An arginine near the end of the target's last long helix gives this site its character: it carries a full positive charge, yet it sits among a tyrosine and two isoleucines, so whatever covers it must deal with charge and grease at once. The target is a dinitrogenase iron-molybdenum cofactor biosynthesis domain-containing protein from Clostridium, and the binder is a helical miniprotein of 63 residues.

Target sequence: MIDRRAYVNYKVAVASSDGKFVNEHFRKASQFYIYKVEDGNYEFMELRKVDDIFCCEKEGHYDKILSIVKHLSGCRIVLVSQIGREAAVFLNRNGIEAFDINQSIDEALEKLIKYYSRIDKINKPCN

Starting binder sequence: SRALIEFMRRVYALLPNMVNAKKEEIKQRAKEIYKEFPGVSKKEYDDFMAELEEMLAFRFPNQ

Co-folded model of the target and the binder:
């Protein structure tokens, strides 16, 4: 369920190996670049490295998803190059919307901001 | 117009459930919703549907 007021000020996690492109698959992500979106602009906040990268080969489909999700604390959106339906459903149930996109981080964030600005504009009490 | 805003709100309300949706289903639902809003002109509808197409292409790039 989307909290409508959250699309004015929110955090985005970006699965990226180089800090330039959205280029990591959700299940193989080694790190997340965290951005704060505010008033139609974005700003880099921090880099979160997946702390059990050597454990990513462990068995257990849900264990891997849970390990990654704990690194997404406080984020409403995650950008990845690819994500499976099961992982995307799990994230959605935890209030995180996943976008699979293969573009530069700057391009992806600009498009994401535009996407939600269209929605937010319509949800205001007066036109 | 007020009718256009209400139409757009009805269609955007579909978006929170899109994790299991196909974009053609969303477009079809928007077409059906449009029938409930005679105050929305054909031009307004066409402009909105073009914008919706762009949003859906971004949201579901592999469909």

The arginine is the target's Arg118. In the starting model, Glu51 and Glu54 on the binder's third helix both formed salt bridges with it, and Glu54 also paired with the target's Lys114. Beside them, the binder's Met55 lay against the target's Tyr115, Arg118 and Ile119, while Phe58 filled a pocket lined by Phe99, Ile101, Lys111, Leu112 and Tyr115. Arg59 bridged to the target's Glu97. The binder's first helix covered the end of the same target helix: Met8, Arg9 and Tyr12 met Ile122, and Tyr12 and Leu15 met Ile119. In the loop that followed, Val19 rested on the target's Ala88, Val89 and Asn92, and Asn20 hydrogen-bonded to Arg85.

Every structure and every binding outcome here was computed by a model; nothing was measured. Each round altered the best design so far, called the parent, and a variant became the new parent only if it was predicted to bind better.

The first round combined three replacements, Pro16→Arg/Lys23→Arg/Glu44→Asp. Pro16, at the end of the first helix, only grazed the target's Asn92; Lys23 and Glu44 had no lasting contact with the target. Basically, Pro16→Arg/Lys23→Arg/Glu44→Asp was predicted to push binding upward, and the triple variant became the parent. Arg16 made a hydrogen bond to Asn92 through its backbone, although its side chain lay near a like charge, the target's Arg76. Residues 23 and 44 still touched nothing. Position 16 was the only one of the three with a visible change at the interface, but the round could not separate their effects.

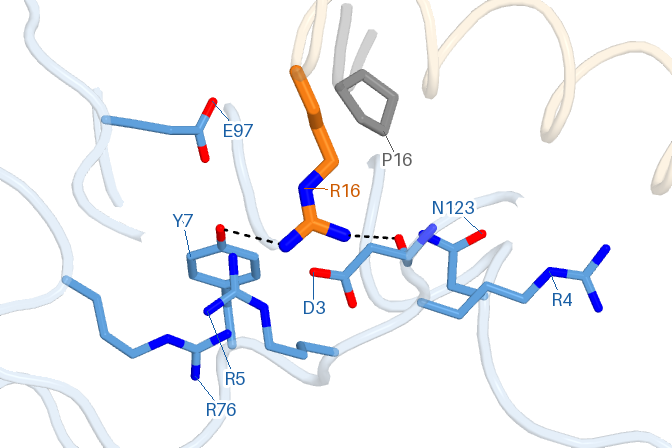
Pro16→Arg in close-up, with the old side chain in gray, the new one in orange and the target's residues, among them Arg76, Glu97 and Asn123, in blue. Dashes in these pictures mark polar contacts in a single prediction; only those that persist from model to model count as bonds in the text.

Next came Arg9→Glu, on the first helix. Arg9 lay against the target's Ile122, and its side chain hydrogen-bonded to the backbone of Ile122 and Lys124. For the binder in complex with the target, the Arg9→Glu variant was predicted to be a strongly affinity-reducing change, and the parent stayed. Glu9 still lay against Ile122 but made neither hydrogen bond. The likely reason is the loss of those bonds along with the reversal of charge.

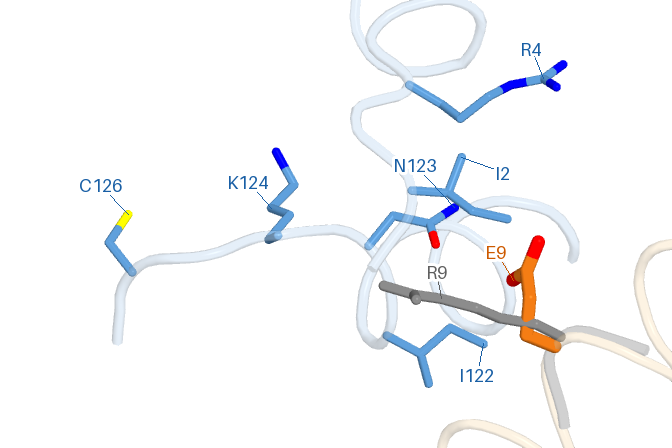
Arg9→Glu, shown with the target's Ile122, Asn123 and Lys124.

The same position was then given a side chain with no charge at all, Arg9→Pro, in place of the arginine that held the backbone of Ile122 and Lys124. If Arg9→Pro were engineered into this binder, the model expected the target to find it a looser partner, so the parent was kept. Pro9 kept the contact with Ile122 and, like Glu9, lost the hydrogen bonds. Touching Ile122 was apparently not enough by itself.

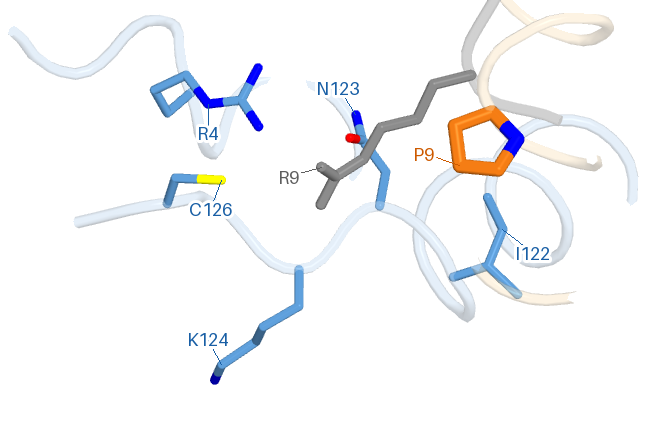
Arg9→Pro, shown with the target's Ile122, Asn123 and Lys124.

Glu54→Phe moved the test to the third helix, where Glu54 formed salt bridges with the target's Lys114 and Arg118. Consider Glu54→Phe: relative to the parent, the affinity of this binder for the target was predicted to be sharply lowered, and the replacement was dropped. Phe54 made no lasting contact with the target. An uncharged ring cannot pair with two basic residues, which probably accounts for much of the loss.

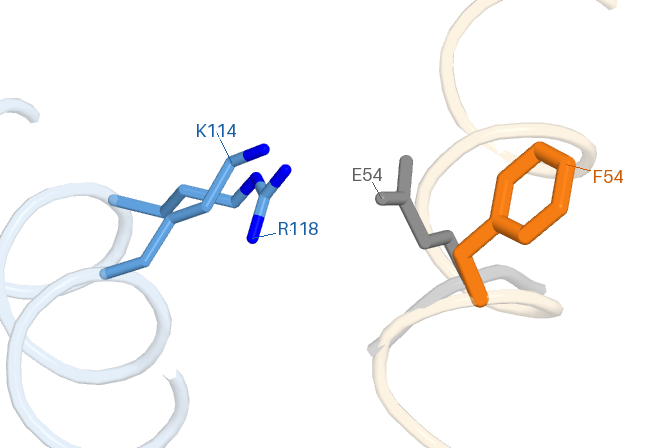
Glu54→Phe, shown with the target's Lys114 and Arg118.

Pro61→Asn lay near the binder's C-terminus, where Pro61 brushed the target's Asp100. In comparison to the parent, the binder carrying Pro61→Asn showed a predicted loss of affinity for the target, and the parent remained. Asn61 grazed Asp100, Ile101 and Asn102, and the neighboring Asn62 now rested on Asp100, while the backbone hydrogen bond from Arg16 to Asn92 disappeared. The local contacts had grown, if anything, so they do not explain the result.

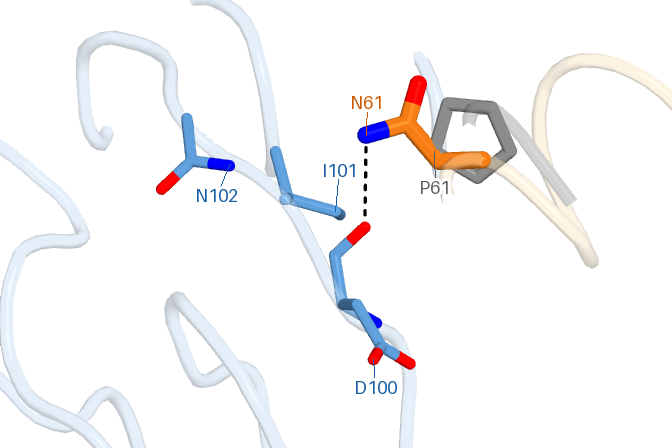
Pro61→Asn, shown with the target's Asp100, Ile101 and Asn102.

Phe58→Gln put a polar side chain into the pocket formed by the target's Phe99, Ile101, Lys111, Leu112 and Tyr115, all of which Phe58 had touched. By the computed ranking, Phe58→Gln appeared to compromise binding severely, and the parent held. Gln58 only skimmed Lys111 and Lys114. Pro61 moved onto Ile101, and Glu51 lost its contact and salt bridge with Arg118. A polar amide is probably a poor substitute for an aromatic ring in so greasy a pocket.

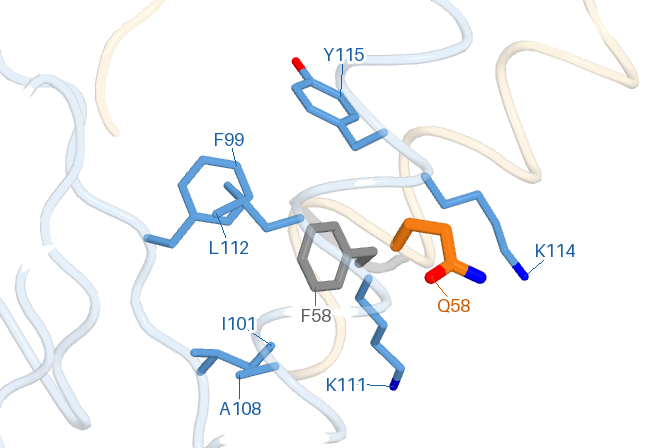
Phe58→Gln, shown with the target's Phe99, Ile101, Lys111, Leu112 and Tyr115.

Phe58→Trp kept an aromatic side chain in that pocket but made it larger, against the same five target residues. Basically, Phe58→Trp was expected to push binding downward, and it was not carried forward. Trp58 touched all five residues that Phe58 had touched and added a hydrogen bond to the target's Gln103, while Arg16 lost its backbone bond to Asn92. The contacts alone would not have foretold this; the extra bulk may have fitted less well.

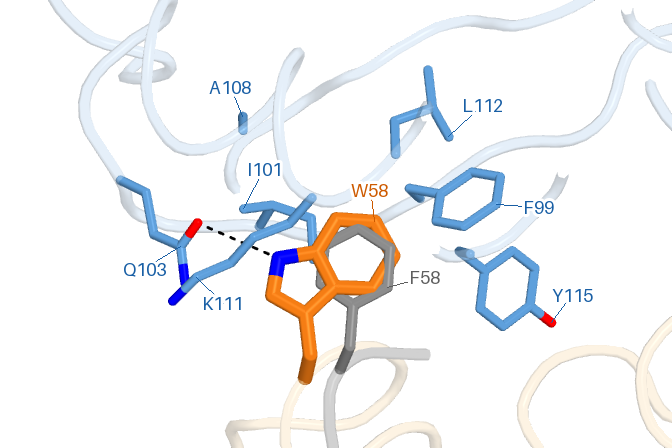
Phe58→Trp, shown with the target's Phe99, Ile101, Gln103, Lys111, Leu112 and Tyr115.

Three replacements came together in Arg9→Ile/Asn20→Ile/Met55→Tyr. Arg9 held the backbone of Ile122 and Lys124, Asn20 lay against the target's Arg85, and Met55 covered Tyr115, Arg118 and Ile119. For the binder in complex with the target, the Arg9→Ile/Asn20→Ile/Met55→Tyr variant was predicted to be a severely affinity-reducing change, and the parent stood. The model could not place the new side chains reliably, so their contacts cannot be read. Losing the charge of Arg9 fits the earlier rounds at that position, but the share of each replacement is unknown.

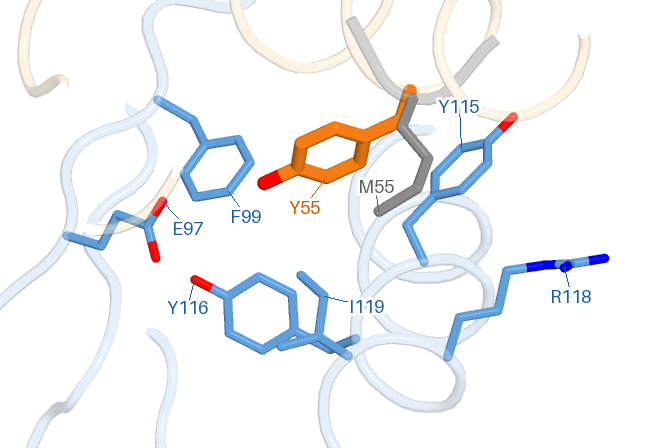
Met55→Tyr, one of the three replacements, shown with the target's Tyr115, Arg118 and Ile119.

Met55→Glu tested position 55 alone, replacing the methionine that lay on Tyr115, Arg118 and Ile119. If Met55→Glu were engineered into this binder, the target was predicted to find it a much looser partner, and the parent was retained. The pose of Glu55 was too uncertain to interpret. An acid might have been expected to suit Arg118, but it would also have put a charge beside Ile119 and Tyr115, a plausible cost.

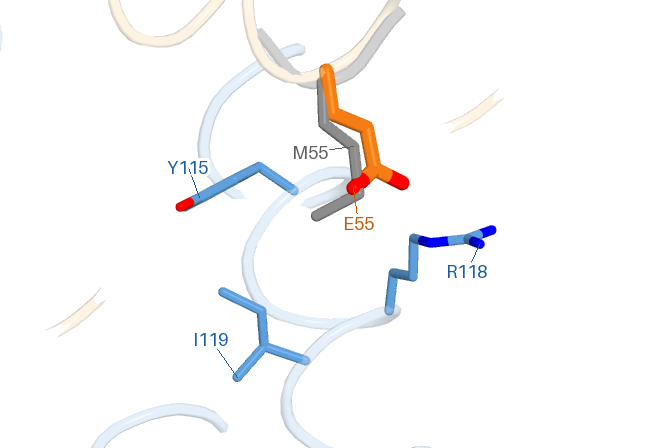
Met55→Glu, shown with the target's Tyr115, Arg118 and Ile119.

Asn20→Gly returned to the loop after the first helix, where Asn20 rested on the target's Arg85. Consider Asn20→Gly: relative to the parent, the affinity of this binder for the target was predicted to be raised, and the variant became the new parent. Gly20 merely grazed Arg85, and Arg16 no longer made its backbone hydrogen bond to Asn92. Fewer contacts came with a better prediction, which the contacts themselves do not explain. They do suggest that the side chain of Asn20 was dispensable.

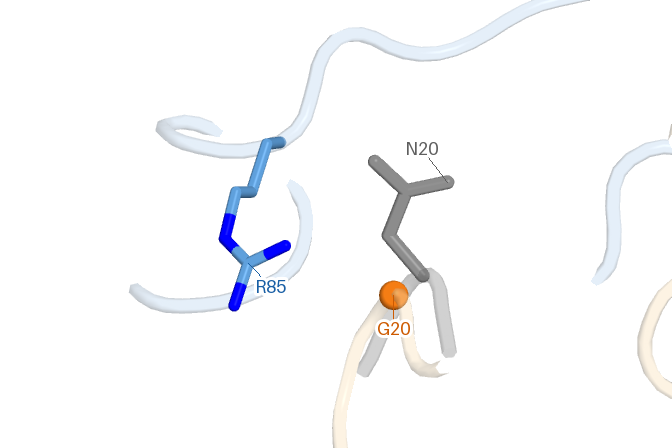
Asn20→Gly, shown with the target's Arg85.

Ile5→Tyr fell near the start of the first helix, where Ile5 just reached the target's Ile122. In comparison to the parent, the binder carrying Ile5→Tyr showed a predicted loss of affinity for the target, and it was set aside. Tyr5 lay more fully against Ile122 than Ile5 had. The added contact evidently did not pay for itself, and the model shows no clear reason.

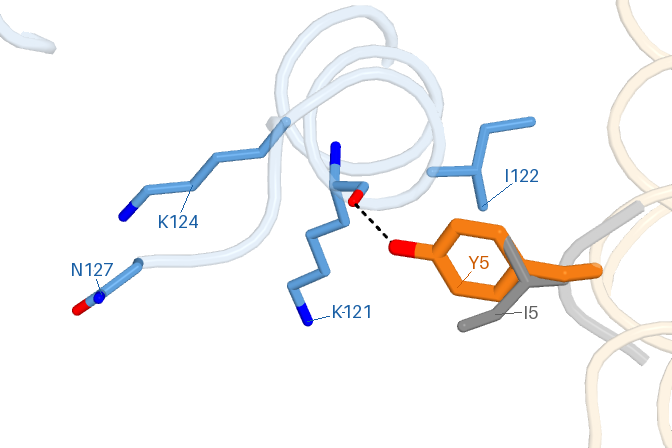
Ile5→Tyr, shown with the target's Lys121, Ile122, Lys124 and Asn127.

Arg9→Leu/Arg16→Leu/Phe58→Ala altered three positions at once. Arg9 hydrogen-bonded to the backbone of Ile122 and lay against that residue, Arg16 grazed the target's Asn92, Glu97 and Asn123, and Phe58 filled its pocket. By the computed ranking, Arg9→Leu/Arg16→Leu/Phe58→Ala appeared to compromise binding heavily, and the parent was unchanged. None of the new side chains had a trustworthy pose. Two positive charges and an aromatic ring had gone, and their separate costs cannot be told apart.

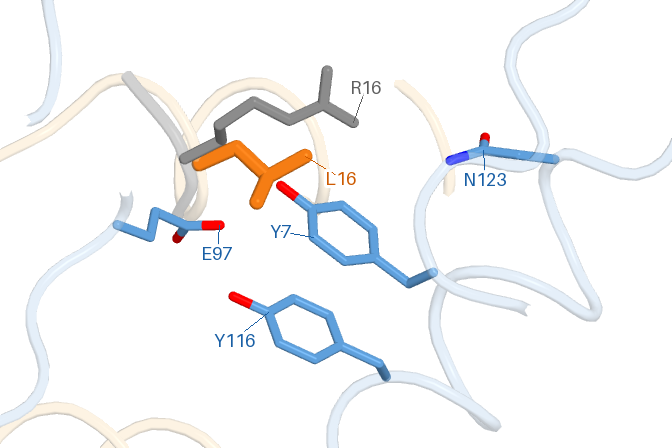
Arg16→Leu, one of the three replacements, laid onto the earlier design's pose and shown with the target's Glu97 and Asn123.

Ile5→Leu/Arg9→Glu/Val19→Ser was another triple. Ile5 brushed Ile122, Arg9 bonded to the backbone of Ile122, and Val19, in the loop, lay on the target's Ala88, Val89 and Asn92. Basically, Ile5→Leu/Arg9→Glu/Val19→Ser was predicted to push binding steeply downward, and the parent stayed. Leu5 had no steady contact, Glu9 only skimmed Ile122, and Ser19 only skimmed Asn92. Leu15 also left Tyr115, though Arg59 now rested on Glu97. Arg9→Glu had already fared badly alone, so the rest of the loss cannot be assigned.

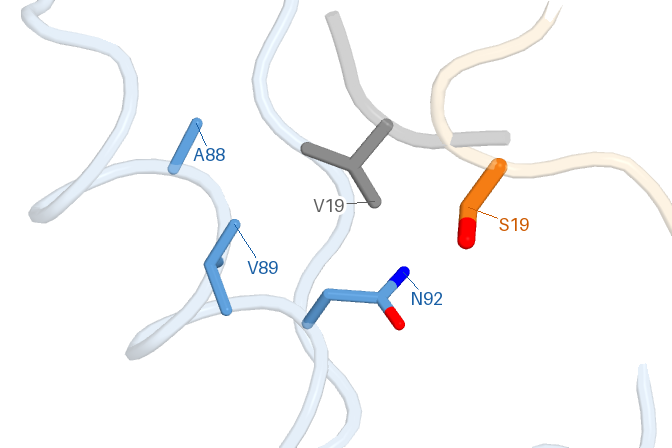
Val19→Ser, one of the three replacements, shown with the target's Ala88, Val89 and Asn92.

Ile5→His revisited the light contact between Ile5 and the target's Ile122. For the binder in complex with the target, the Ile5→His variant was predicted to be an affinity-reducing change, and the parent was kept. His5 lay against Ile122 and hydrogen-bonded to its backbone, so, as with Tyr5, more contact accompanied a poorer prediction. The interface does not say why.

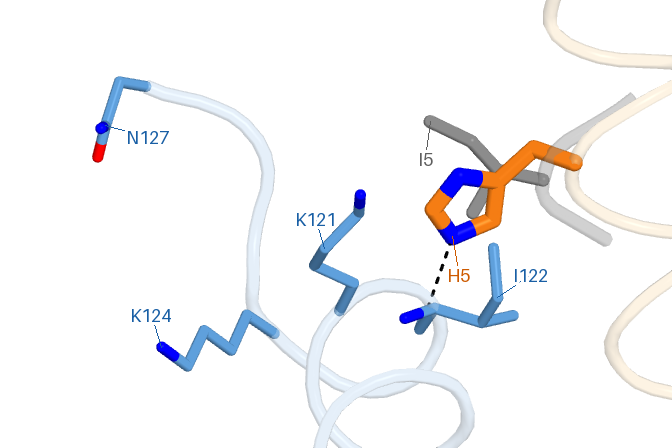
Ile5→His, shown with the target's Lys121, Ile122, Lys124 and Asn127.

Met8→Lys replaced a greasy side chain on the first helix that lay against the target's Ile122. If Met8→Lys were engineered into this binder, the target was predicted to find it a tighter partner, and this variant became the parent. Lys8 still lay against Ile122, and Tyr12 now also touched Arg118. Lysine's long carbon chain can cover a greasy neighbor while its charge stays in water, which may be why the exchange was tolerated; the source of the gain is less clear.

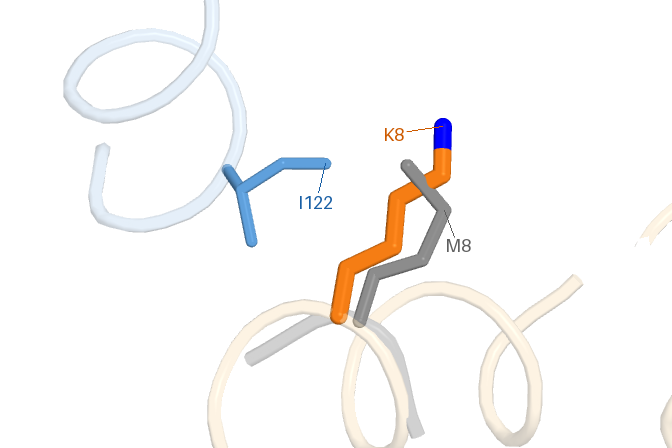
Met8→Lys, shown with the target's Ile122.

Val19→Gly removed the side chain that lay on the target's Ala88, Val89 and Asn92, at a residue whose backbone also hydrogen-bonded to Arg85. Consider Val19→Gly: relative to the parent, the affinity of this binder for the target was predicted to be greatly lowered, and the replacement was rejected. Gly19 kept no steady contact, and Tyr12 came away from Arg118. The missing greasy side chain is the likeliest cause.

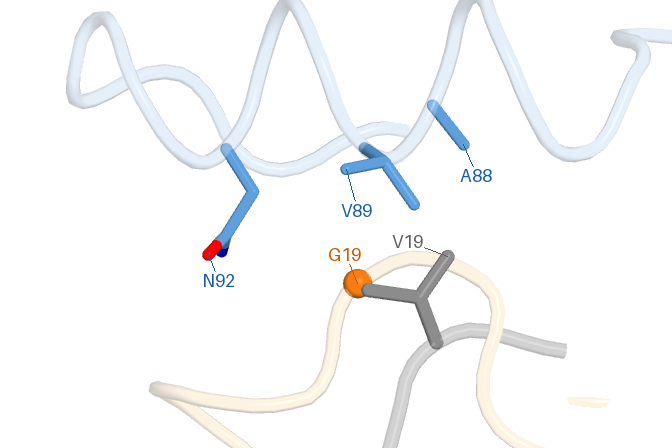
Val19→Gly, shown with the target's Ala88, Val89 and Asn92.

Arg16→Pro restored the starting residue at position 16, where Arg16 grazed the target's Asn92, Gly95 and Glu97. In comparison to the parent, the binder carrying Arg16→Pro showed a large predicted loss of affinity for the target, and the arginine was kept. Pro16 made a backbone hydrogen bond to Asn92, so that bond could not rescue it, and Tyr12 lost Arg118. Losing a positive charge near the acidic Glu97 may be part of the reason.

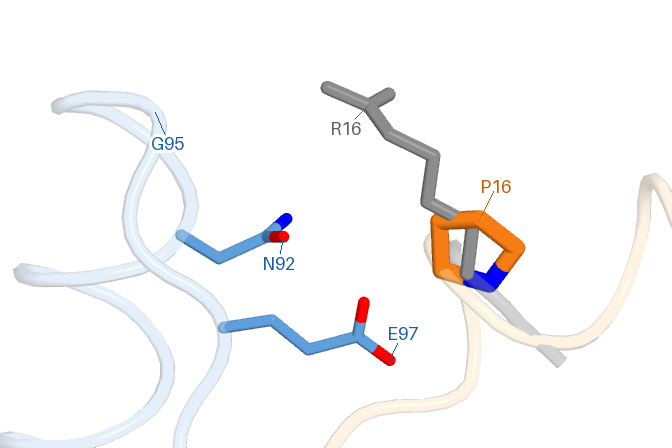
Arg16→Pro, shown with the target's Asn92, Gly95 and Glu97.

Tyr12→Trp enlarged the aromatic residue that lay on the target's Arg118, Ile119 and Ile122. By the computed ranking, Tyr12→Trp appeared to compromise binding badly, and the parent remained. Trp12 had no dependable pose, so its contacts are unknown. Its larger size may have been hard to accommodate.

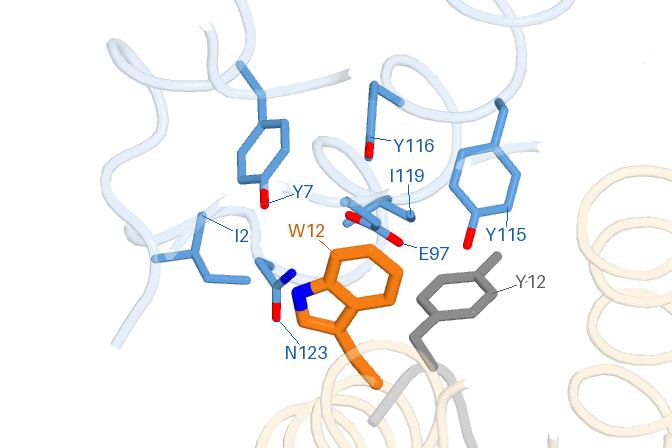
Tyr12→Trp, shown with the target's Tyr115, Ile119 and Asn123.

Val19→Phe tried a larger greasy side chain in the loop, where Val19 covered Ala88, Val89 and Asn92 and its backbone bonded to Arg85. Basically, Val19→Phe was expected to push binding downward, and the parent was left as it was. Phe19 kept the backbone bond and Ala88 but shifted onto Ile83 and Arg85, giving up Val89 and Asn92. The ring was probably too large for the spot that valine had filled.

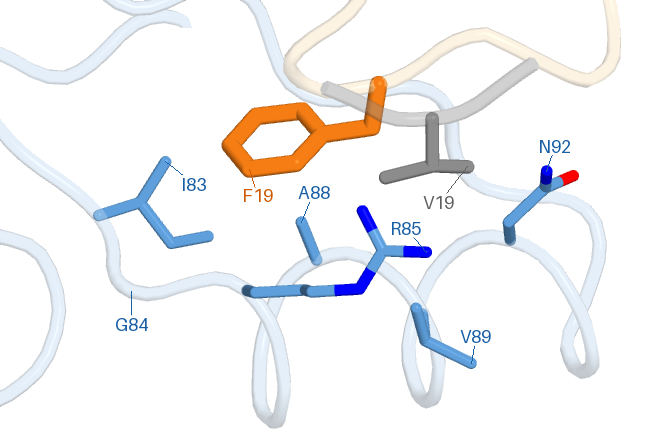
Val19→Phe, shown with the target's Ile83, Arg85, Ala88, Val89 and Asn92.

The best design was therefore the parent that came out of Met8→Lys. It differs from the start by Met8→Lys, Pro16→Arg, Asn20→Gly, Lys23→Arg and Glu44→Asp, and it was predicted to bind far better than the starting design.

Final binder sequence: SRALIEFKRRVYALLRNMVGAKREEIKQRAKEIYKEFPGVSKKDYDDFMAELEEMLAFRFPNQ

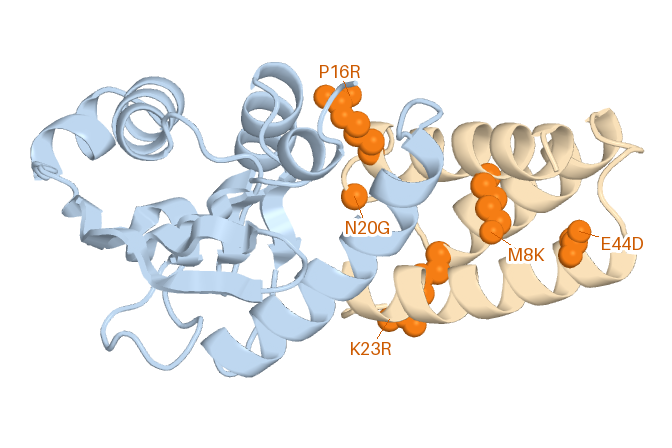
The whole final complex, with the target in pale blue, the binder in pale orange and the side chains that differ from the start as orange spheres.

What this target wants, as far as the predictions go, is a greasy center with charges matched around it. Position 58 favors phenylalanine in the pocket of Phe99, Ile101, Leu112 and Tyr115: glutamine and tryptophan each did worse, and alanine appeared only in a losing combination. Position 55 favors methionine over an acid against Tyr115 and Ile119, while tyrosine there was never tested alone. Position 12 favors tyrosine over tryptophan. Position 19 favors a side chain of valine's size, since glycine and phenylalanine both lost ground.

Around that center, the predictions favor an acid at position 54, facing Lys114 and Arg118, and arginine at position 16, near Glu97. They also favor arginine at position 9, where every replacement tried, alone or in combination, fared worse; yet in the final model Arg9 only lies against Ile122, so its hydrogen bonds cannot be the whole story. Glu51 and Arg59 make salt bridges with Arg118 and Glu97, but neither was replaced, so their importance is inferred from contacts alone.

At the edges, lysine at position 8 and glycine at position 20 were favored, while tyrosine and histidine at position 5 and asparagine at position 61 were not, even though they added contacts. The things to avoid are uncharged side chains opposite the target's charges, polar or charged ones in its greasy pocket, and extra bulk where the fit is already close. A longer list of contacts is no guarantee of a better predicted binder.